The target is a DUF1840 domain-containing protein from Gammaproteobacteria.

Target sequence: MLVTFETQAHANITMFGEVAVTLLKLMGLSGTVPGALLAADVPAALERLRQAVAEQSDVPLDPAREPAAKDTGEERHVSLGHRALPLIKLLEDAAAAGQNVMWDNP

Starting minibinder sequence: SLVAILDKALKINRKTKKTIYRIVKRIYQKLLKIINKLLGKTSKSGKKAKKKLKRIYYNIMYGYLRKFEKADVALEKAKNKAENQ

Backbone model:
């Protein structure tokens, strides 16, 4: 299953549904698809996601940020925080522009 | 039993969201096709009508989906609290 996040303030982002649901729950949302955030709700959701990613950094996930494409099997432990970065940028742009966010299956 | 009631309400809410979302999206798509047939796919009046329809559709859907998000989060919290009692 794929999930696409859409806002007028940023290019669309598509990710695997398992990752998307996890990130949505970290934002304080239901994790169900489809869904939406109004512009007024975006800053709070962004901050919840940032906080959750920061808390996961206390678990040793930061080494996976290094280029791990040719290392052994440890690259397969890429953190959820790394997978959150594109969505964080989309939410930042939406918050700055006062734009709604929606997600759905493509 | 409170847990069972809240779980059923959660499942009904999620199914209702998907059903209404699909129905409204289908109606929107049909209305776009009707505008194309009546006014012409590339006409100025057709493009203006489709732009207005798109704005109305997204405003309705953003508001609707947001209400479901808030309801789902509230029900999930209530269910989790009841399970821990």
């Amino acid at each position: 299953m794929l999930v696409t996040f859409e806002t007028q303030a940023h290019a669309n982002i598509t990710m695997f549904g398992e990752v998307a649901v996890t990130l949505l729950k970290l934002m304080g949302l239901s994790g169900t698809v489809p869904g939406a955030l109004l512009a007024a709700d975006v800053p709070a959701a962004l901050e919840r996601l940032r906080q959750a990613v920061a808390e996961q950094s206390d678990v040793p996930l930061d080494p996976a940020r290094e280029p791990a494409a040719k290392d052994t099997g440890e690259e397969r432990h890429v953190s959820l925080g790394h997978r959150a970065l594109p969505l964080i940028k989309l939410l930042e742009d939406a918050a700055a522009a006062g734009q709604n966010v929606m997600w759905d299956n493509p | 039993s409170l847990v069972a009631i809240l779980d059923k309400a959660l499942k009904i809410n999620r199914k209702t969201k998907k059903t209404i979302y699909r129905i409204v999206k289908r109606i929107y798509q049909k209305l776009l096709k009707i505008i194309n047939k009546l006014l012409g796919k590339t006409s100025k009046s057709g493009k203006k009508a489709k732009k207005k329809l798109k704005r109305i559709y997204y405003n309705i859907m953003y508001g609707y989906l947001r209400k479901f998000e808030k309801a789902d989060v509230a029900l999930e919290k209530a269910k989790n609290k009841a399970e821990n009692q």

All structures and binding outcomes described here were predicted by a computer model, and none was measured.

The first variant carried Y62A/K67A, both in helix 2 of the binder. Y62 had rested against target A36, L38, N100, V101 and M102, whereas K67 had no stable partner. In this model, the swaps appeared to leave the binder about as good at binding the target. A62 still reached N100 and M102, while binder N59 gained a hydrogen bond to N100 and binder M61 met M102, perhaps compensating for the missing ring. The starting design remained the current lead.

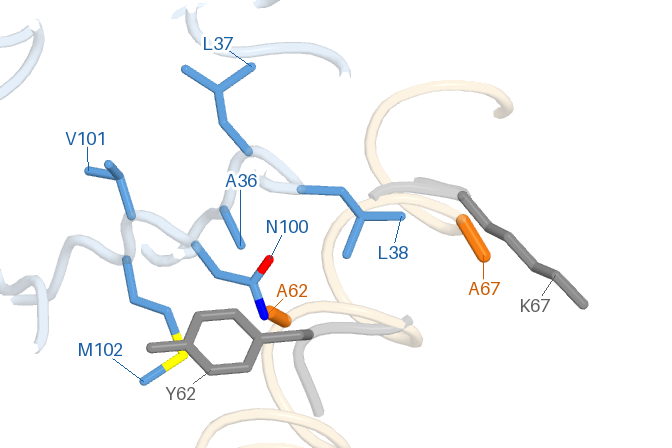
Y62A/K67A near target A36, L38, N100 and M102, with old side chains in gray, new ones in orange and target residues in blue. These views use one predicted model apiece and draw its polar contacts as dashes; a bond that most other predictions lack is treated as absent in the text.

L65Y/K70R also altered helix 2. L65 had lain against target P34, G35, A36 and M102, and K70 had only grazed target D41. Incorporating the pair was predicted to reduce affinity sharply. The model found no reliable bound arrangement, so there were no new contacts to inspect. Tyrosine may have been too bulky for the space leucine occupied, although its effect could not be separated from that of K70R.

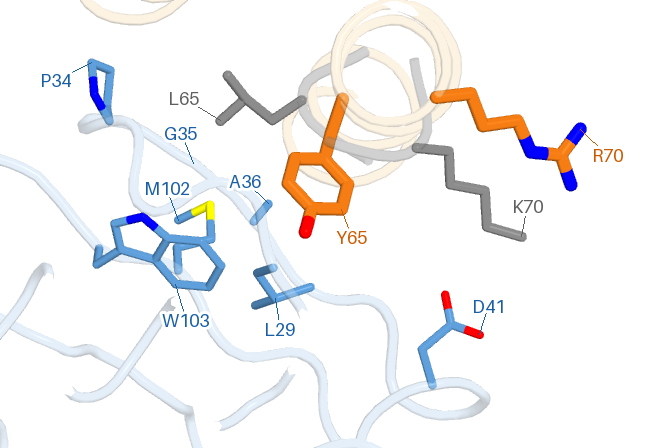
L65Y/K70R with target P34, G35, A36, D41 and M102.

R66M/E69D removed one charge from helix 2 and shortened the side chain carrying another. R66 had touched target L38 and formed a salt bridge with D41, while E69 had hydrogen-bonded to the backbone and side chain of target S30. The variant was predicted to associate far less readily than the current lead. M66 lay against target L37, L38 and D41, and D69 kept the S30 bonds while touching target L29. The lost salt bridge or the shorter reach of aspartate could have been responsible.

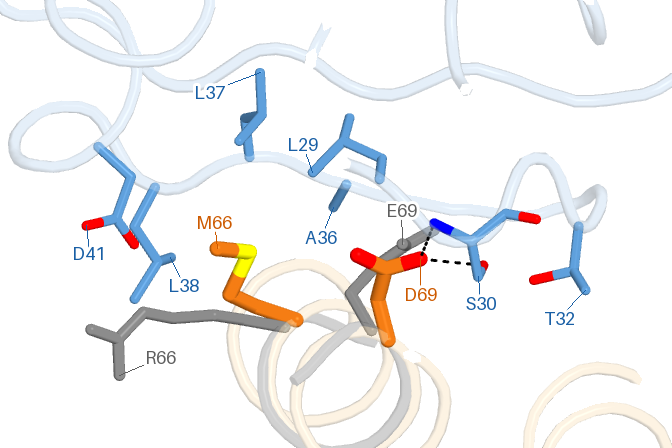
R66M/E69D beside target L29, S30, L37, L38 and D41.

Y62F removed just the hydroxyl from the binder ring that contacted target A36, L38 and N100 through M102. In this model, the swap appeared to make binding neither better nor worse. F62 sat against target A36, L37, L38 and N100. Together with the alanine variant, this suggested that position 62 was tolerant despite its broad contact with the target.

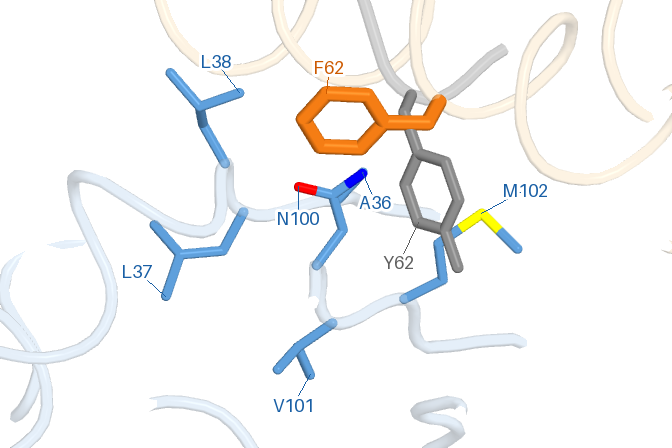
Y62F among target A36, L37, L38, N100, V101 and M102.

E76R reversed a charge farther along helix 2, where the glutamate had made no lasting contact with the target. The swap was expected to reduce affinity. R76 donated a hydrogen bond to the backbone of target L29, and binder E69 gained packing against target S30. These additions did not explain the decline, and they showed that a new hydrogen bond need not improve a design.

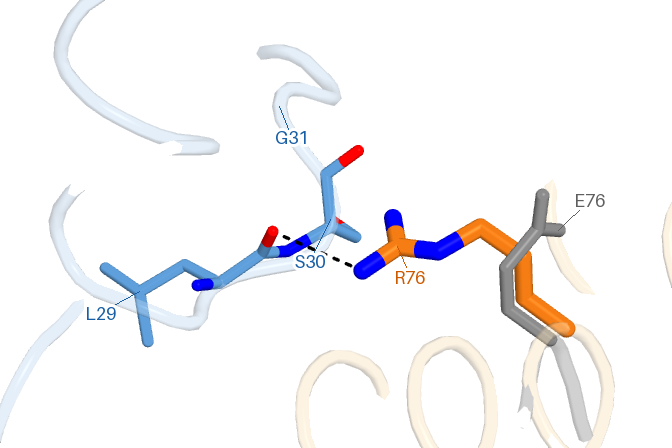
E76R next to target L29, S30 and G31.

R14G deleted a helix 1 side chain that had leaned on target T32. The modelled variant associated less readily than the current lead. G14 had no persistent contact, and binder D72 exchanged its packing against target S30 for a hydrogen bond to T32. Losing the arginine contact probably mattered, and glycine, which favors flexible backbones, may also have loosened the helix.

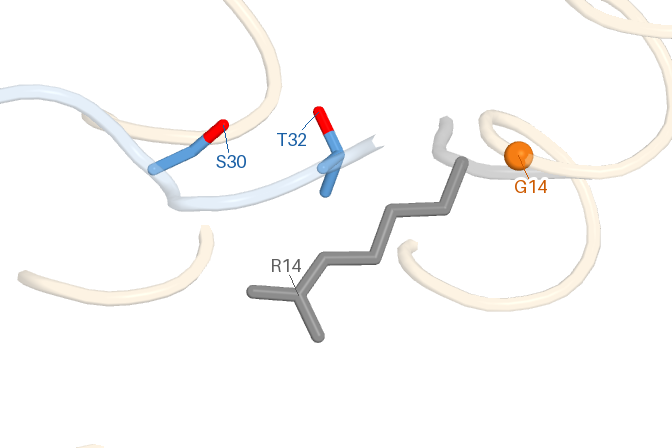
R14G with target S30 and T32.

K17L placed a hydrophobic side chain in helix 1, where lysine had hydrogen-bonded to target T32 and the backbone of P34. In this model, the swap appeared to leave the binder much worse at binding the target. No dependable complex emerged. A leucine side chain cannot donate hydrogen bonds, so it likely left the polar groups of this target loop without a partner.

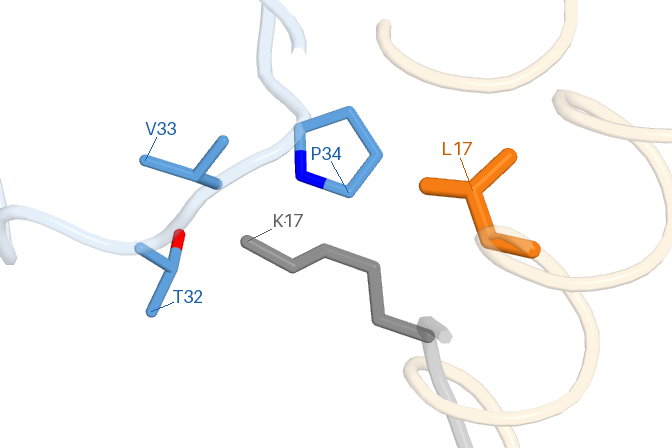
K17L alongside target T32, V33 and P34.

K17Y/E69M changed the same lysine together with the binder glutamate that bonded to target S30. Incorporating both swaps greatly lowered the predicted affinity. Y17 touched target P34 and hydrogen-bonded to the backbone of P34 and G35, but no longer to T32, and M69 merely brushed target A36. Binder K18 gained contact with P34, while binder L65 lost P34 and M102 and binder D72 lost S30. The new interactions apparently could not replace the original polar network.

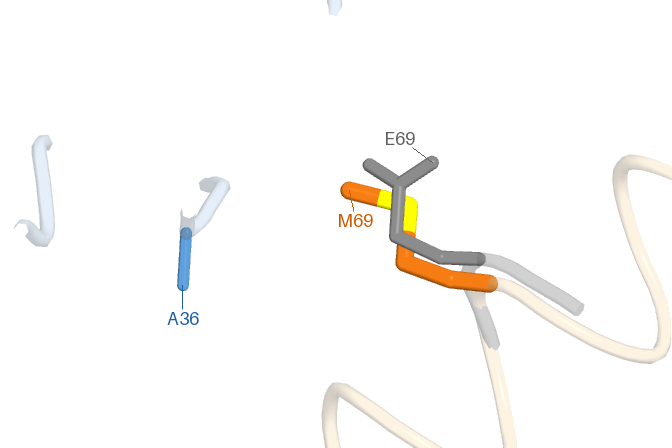
E69M near target A36, with the earlier binder superimposed on the variant's pose.

Y21L/V73Y altered both helices. Y21 had packed against target P34 and D104 and hydrogen-bonded to D104, while V73 had touched target L29. This variant was computed to associate far less readily than the current lead, and it could not be placed on the target with confidence. Loss of the hydrogen bond at position 21, crowding at position 73, or both were plausible causes.

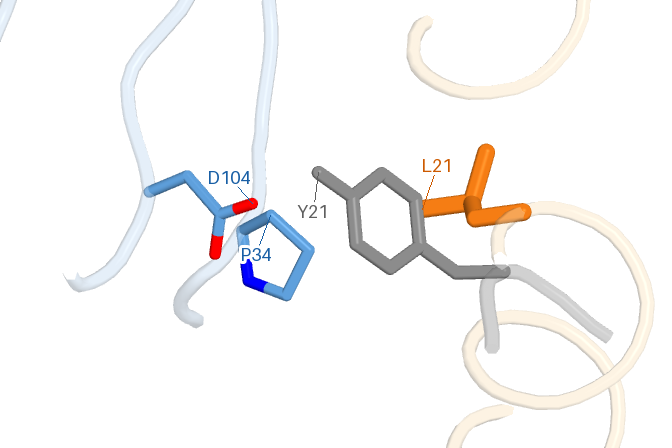
Y21L with target P34 and D104.

E69V changed only the helix 2 glutamate that held the backbone and side chain of target S30. In this model, the swap appeared to impair binding severely. The bound geometry was too uncertain to interpret. Valine is short, has no side-chain hydrogen bond acceptor and is a poorer helix former, so it probably could not stand in for glutamate against this loop.

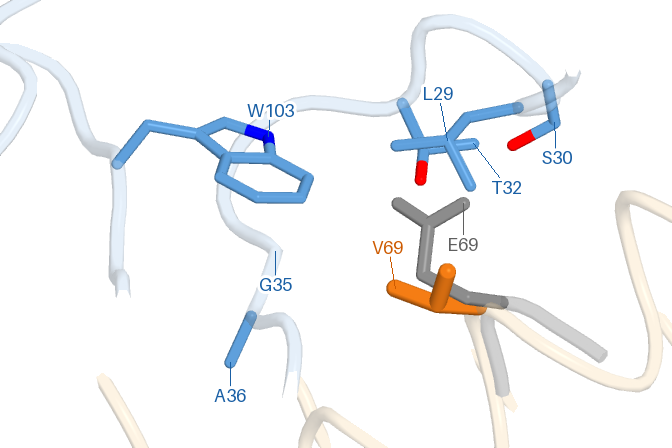
E69V amid target L29, S30, T32, A36 and W103.

R14Q/E69K replaced the binder arginine that lay against target T32 and reversed the charge facing target S30. Incorporating these swaps was predicted to cause a large loss of affinity. Again the model settled on no convincing complex. Lysine cannot accept hydrogen bonds as glutamate does, which made E69K a likely contributor, though R14Q may have added to the cost.

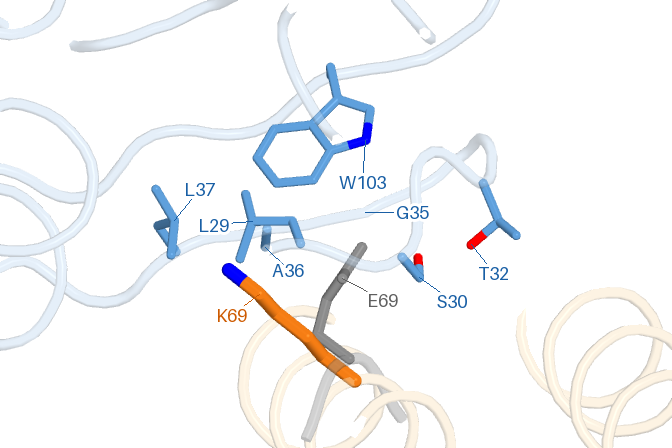
E69K near target L29, S30, T32 and W103, with the variant superimposed on the earlier design's pose.

K18F/M61A changed positions at the margin of the interface. K18 in helix 1 had only skimmed target V33, and M61 in helix 2 had no consistent contact. The variant was predicted to associate more readily than the current lead and took its place, so both swaps were carried forward. F18 packed against target P34, A61 lightly touched target M102, and binder Y62 lost contact with target A36. Aromatic rings often pair well with proline, and alanine favors helices, but neither swap was tested alone.

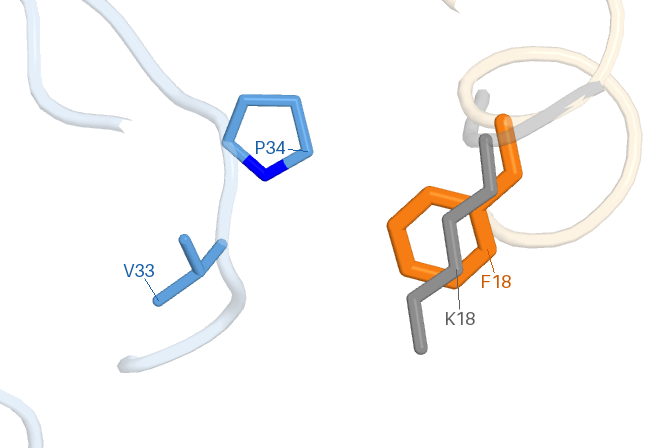
K18F beside target V33 and P34.

F18N/L65K put polar side chains in place of the new phenylalanine on target P34 and the leucine covering target P34, G35, A36 and M102. In this model, the pair appeared to leave the binder far worse at binding the target. N18 made only glancing contact with V33 and P34. K65 kept the leucine's neighbors and added a salt bridge to target D104, and binder Y62 regained A36. The salt bridge presumably did not repay the cost of burying a charge, losing the ring, or both.

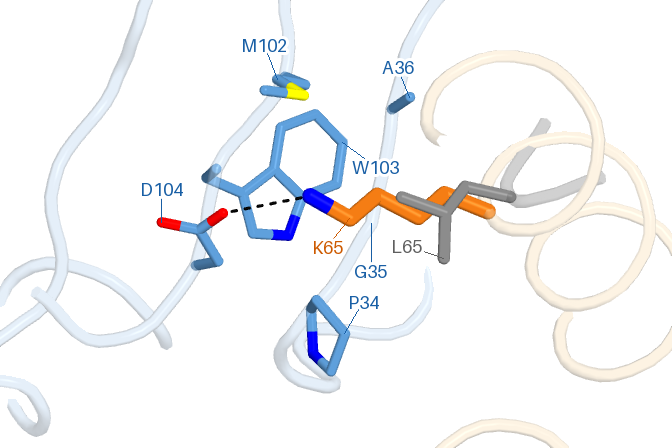
L65K with target P34, G35, A36, M102 and D104.

Y21H introduced a smaller ring in helix 1, where tyrosine had touched target P34 and D104 and hydrogen-bonded to the latter. Incorporating it was predicted to boost affinity substantially, and the variant became the current lead. H21 preserved those interactions, while binder K25 gained a hydrogen bond to the backbone of target N105. The compact, polar histidine may have let the helix sit more snugly against the end of the target strand.

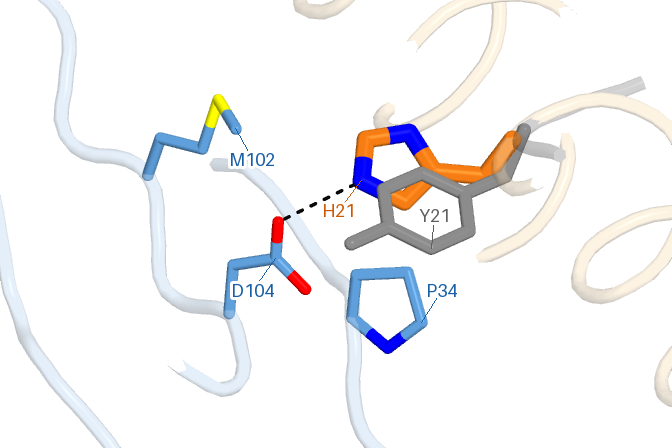
Y21H near target P34, M102 and D104.

E69R was made in this background, where the binder glutamate touched target L29 as well as bonding to S30. The variant was expected to associate much less readily than the current lead. R69 reached instead to the backbone of target A36 and formed a salt bridge with target D41, while binder D72 and V73 lost their contacts with S30 and L29, respectively. Arginine seemed to have found other partners at the expense of the helix's hold on that loop.

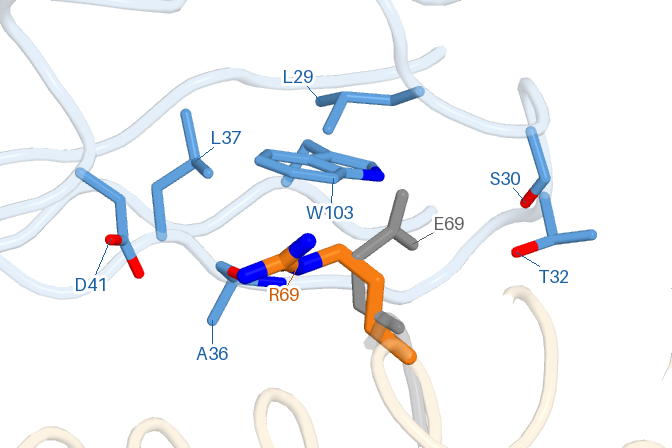
E69R among target L29, S30, A36 and D41.

Y57I/E69L replaced the same glutamate along with a helix 2 tyrosine that rested on target M102. In this model, the swaps appeared to weaken binding. I57 made no regular contact, and L69 packed against target L29 and W103. Binder K54 gained a salt bridge to target E6, and binder D72 bonded to S30 and touched T32. In helix 1, however, R14 lost target T32, H21 lost its packing on target D104, and K25 lost its bond to target N105. The new contacts probably compensated only in part.

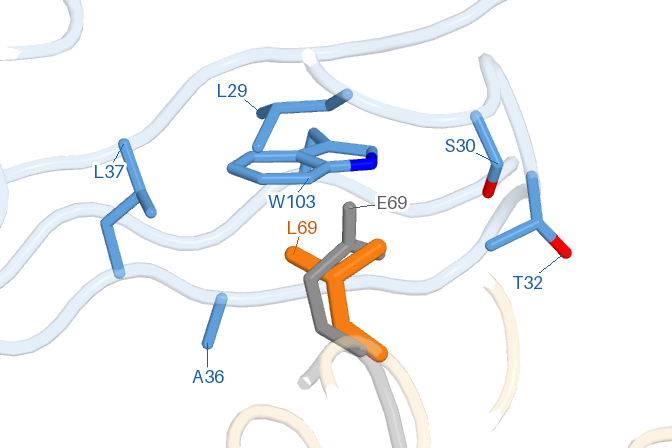
E69L with target L29, S30, T32 and W103.

The best design overall carried K18F/Y21H/M61A. It was predicted to bind far better than the starting design, with a confidently modelled interface.

Final sequence: SLVAILDKALKINRKTKFTIHRIVKRIYQKLLKIINKLLGKTSKSGKKAKKKLKRIYYNIAYGYLRKFEKADVALEKAKNKAENQ

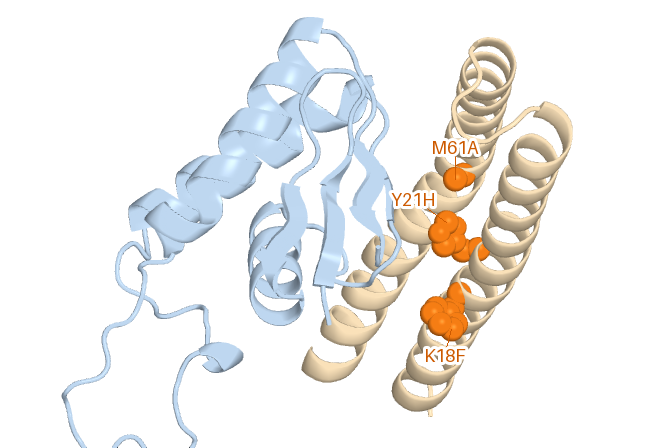
The final complex, with the target in pale blue, the binder in pale orange and the K18F/Y21H/M61A side chains as orange spheres.

The predictions favored a binder that met the target's L29 to P34 loop with well-placed polar groups: glutamate at binder position 69 for S30, lysine at 17 for T32 and the P34 backbone, and arginine at 14 alongside T32. Near target D104 they favored a small, hydrogen-bonding ring at 21, with histidine well ahead of tyrosine, accompanied by lysine at 25. Leucine at 65 covered target P34 to A36 and M102, although it was varied only in paired swaps. Phenylalanine at 18 and alanine at 61 helped as a pair, even though F18 was not a steady contact in the final complex, and position 62 was forgiving.

The predictions disfavored leucine at 17, glycine at 14, arginine at 76 and every variant that replaced E69. Paired swaps also argued for caution about bulk or charge at 65, a large ring at 73 and removal of the charge at 66. Against this target, a new salt bridge or hydrogen bond was not predicted to be worth giving up the binder's existing bonds to the loop.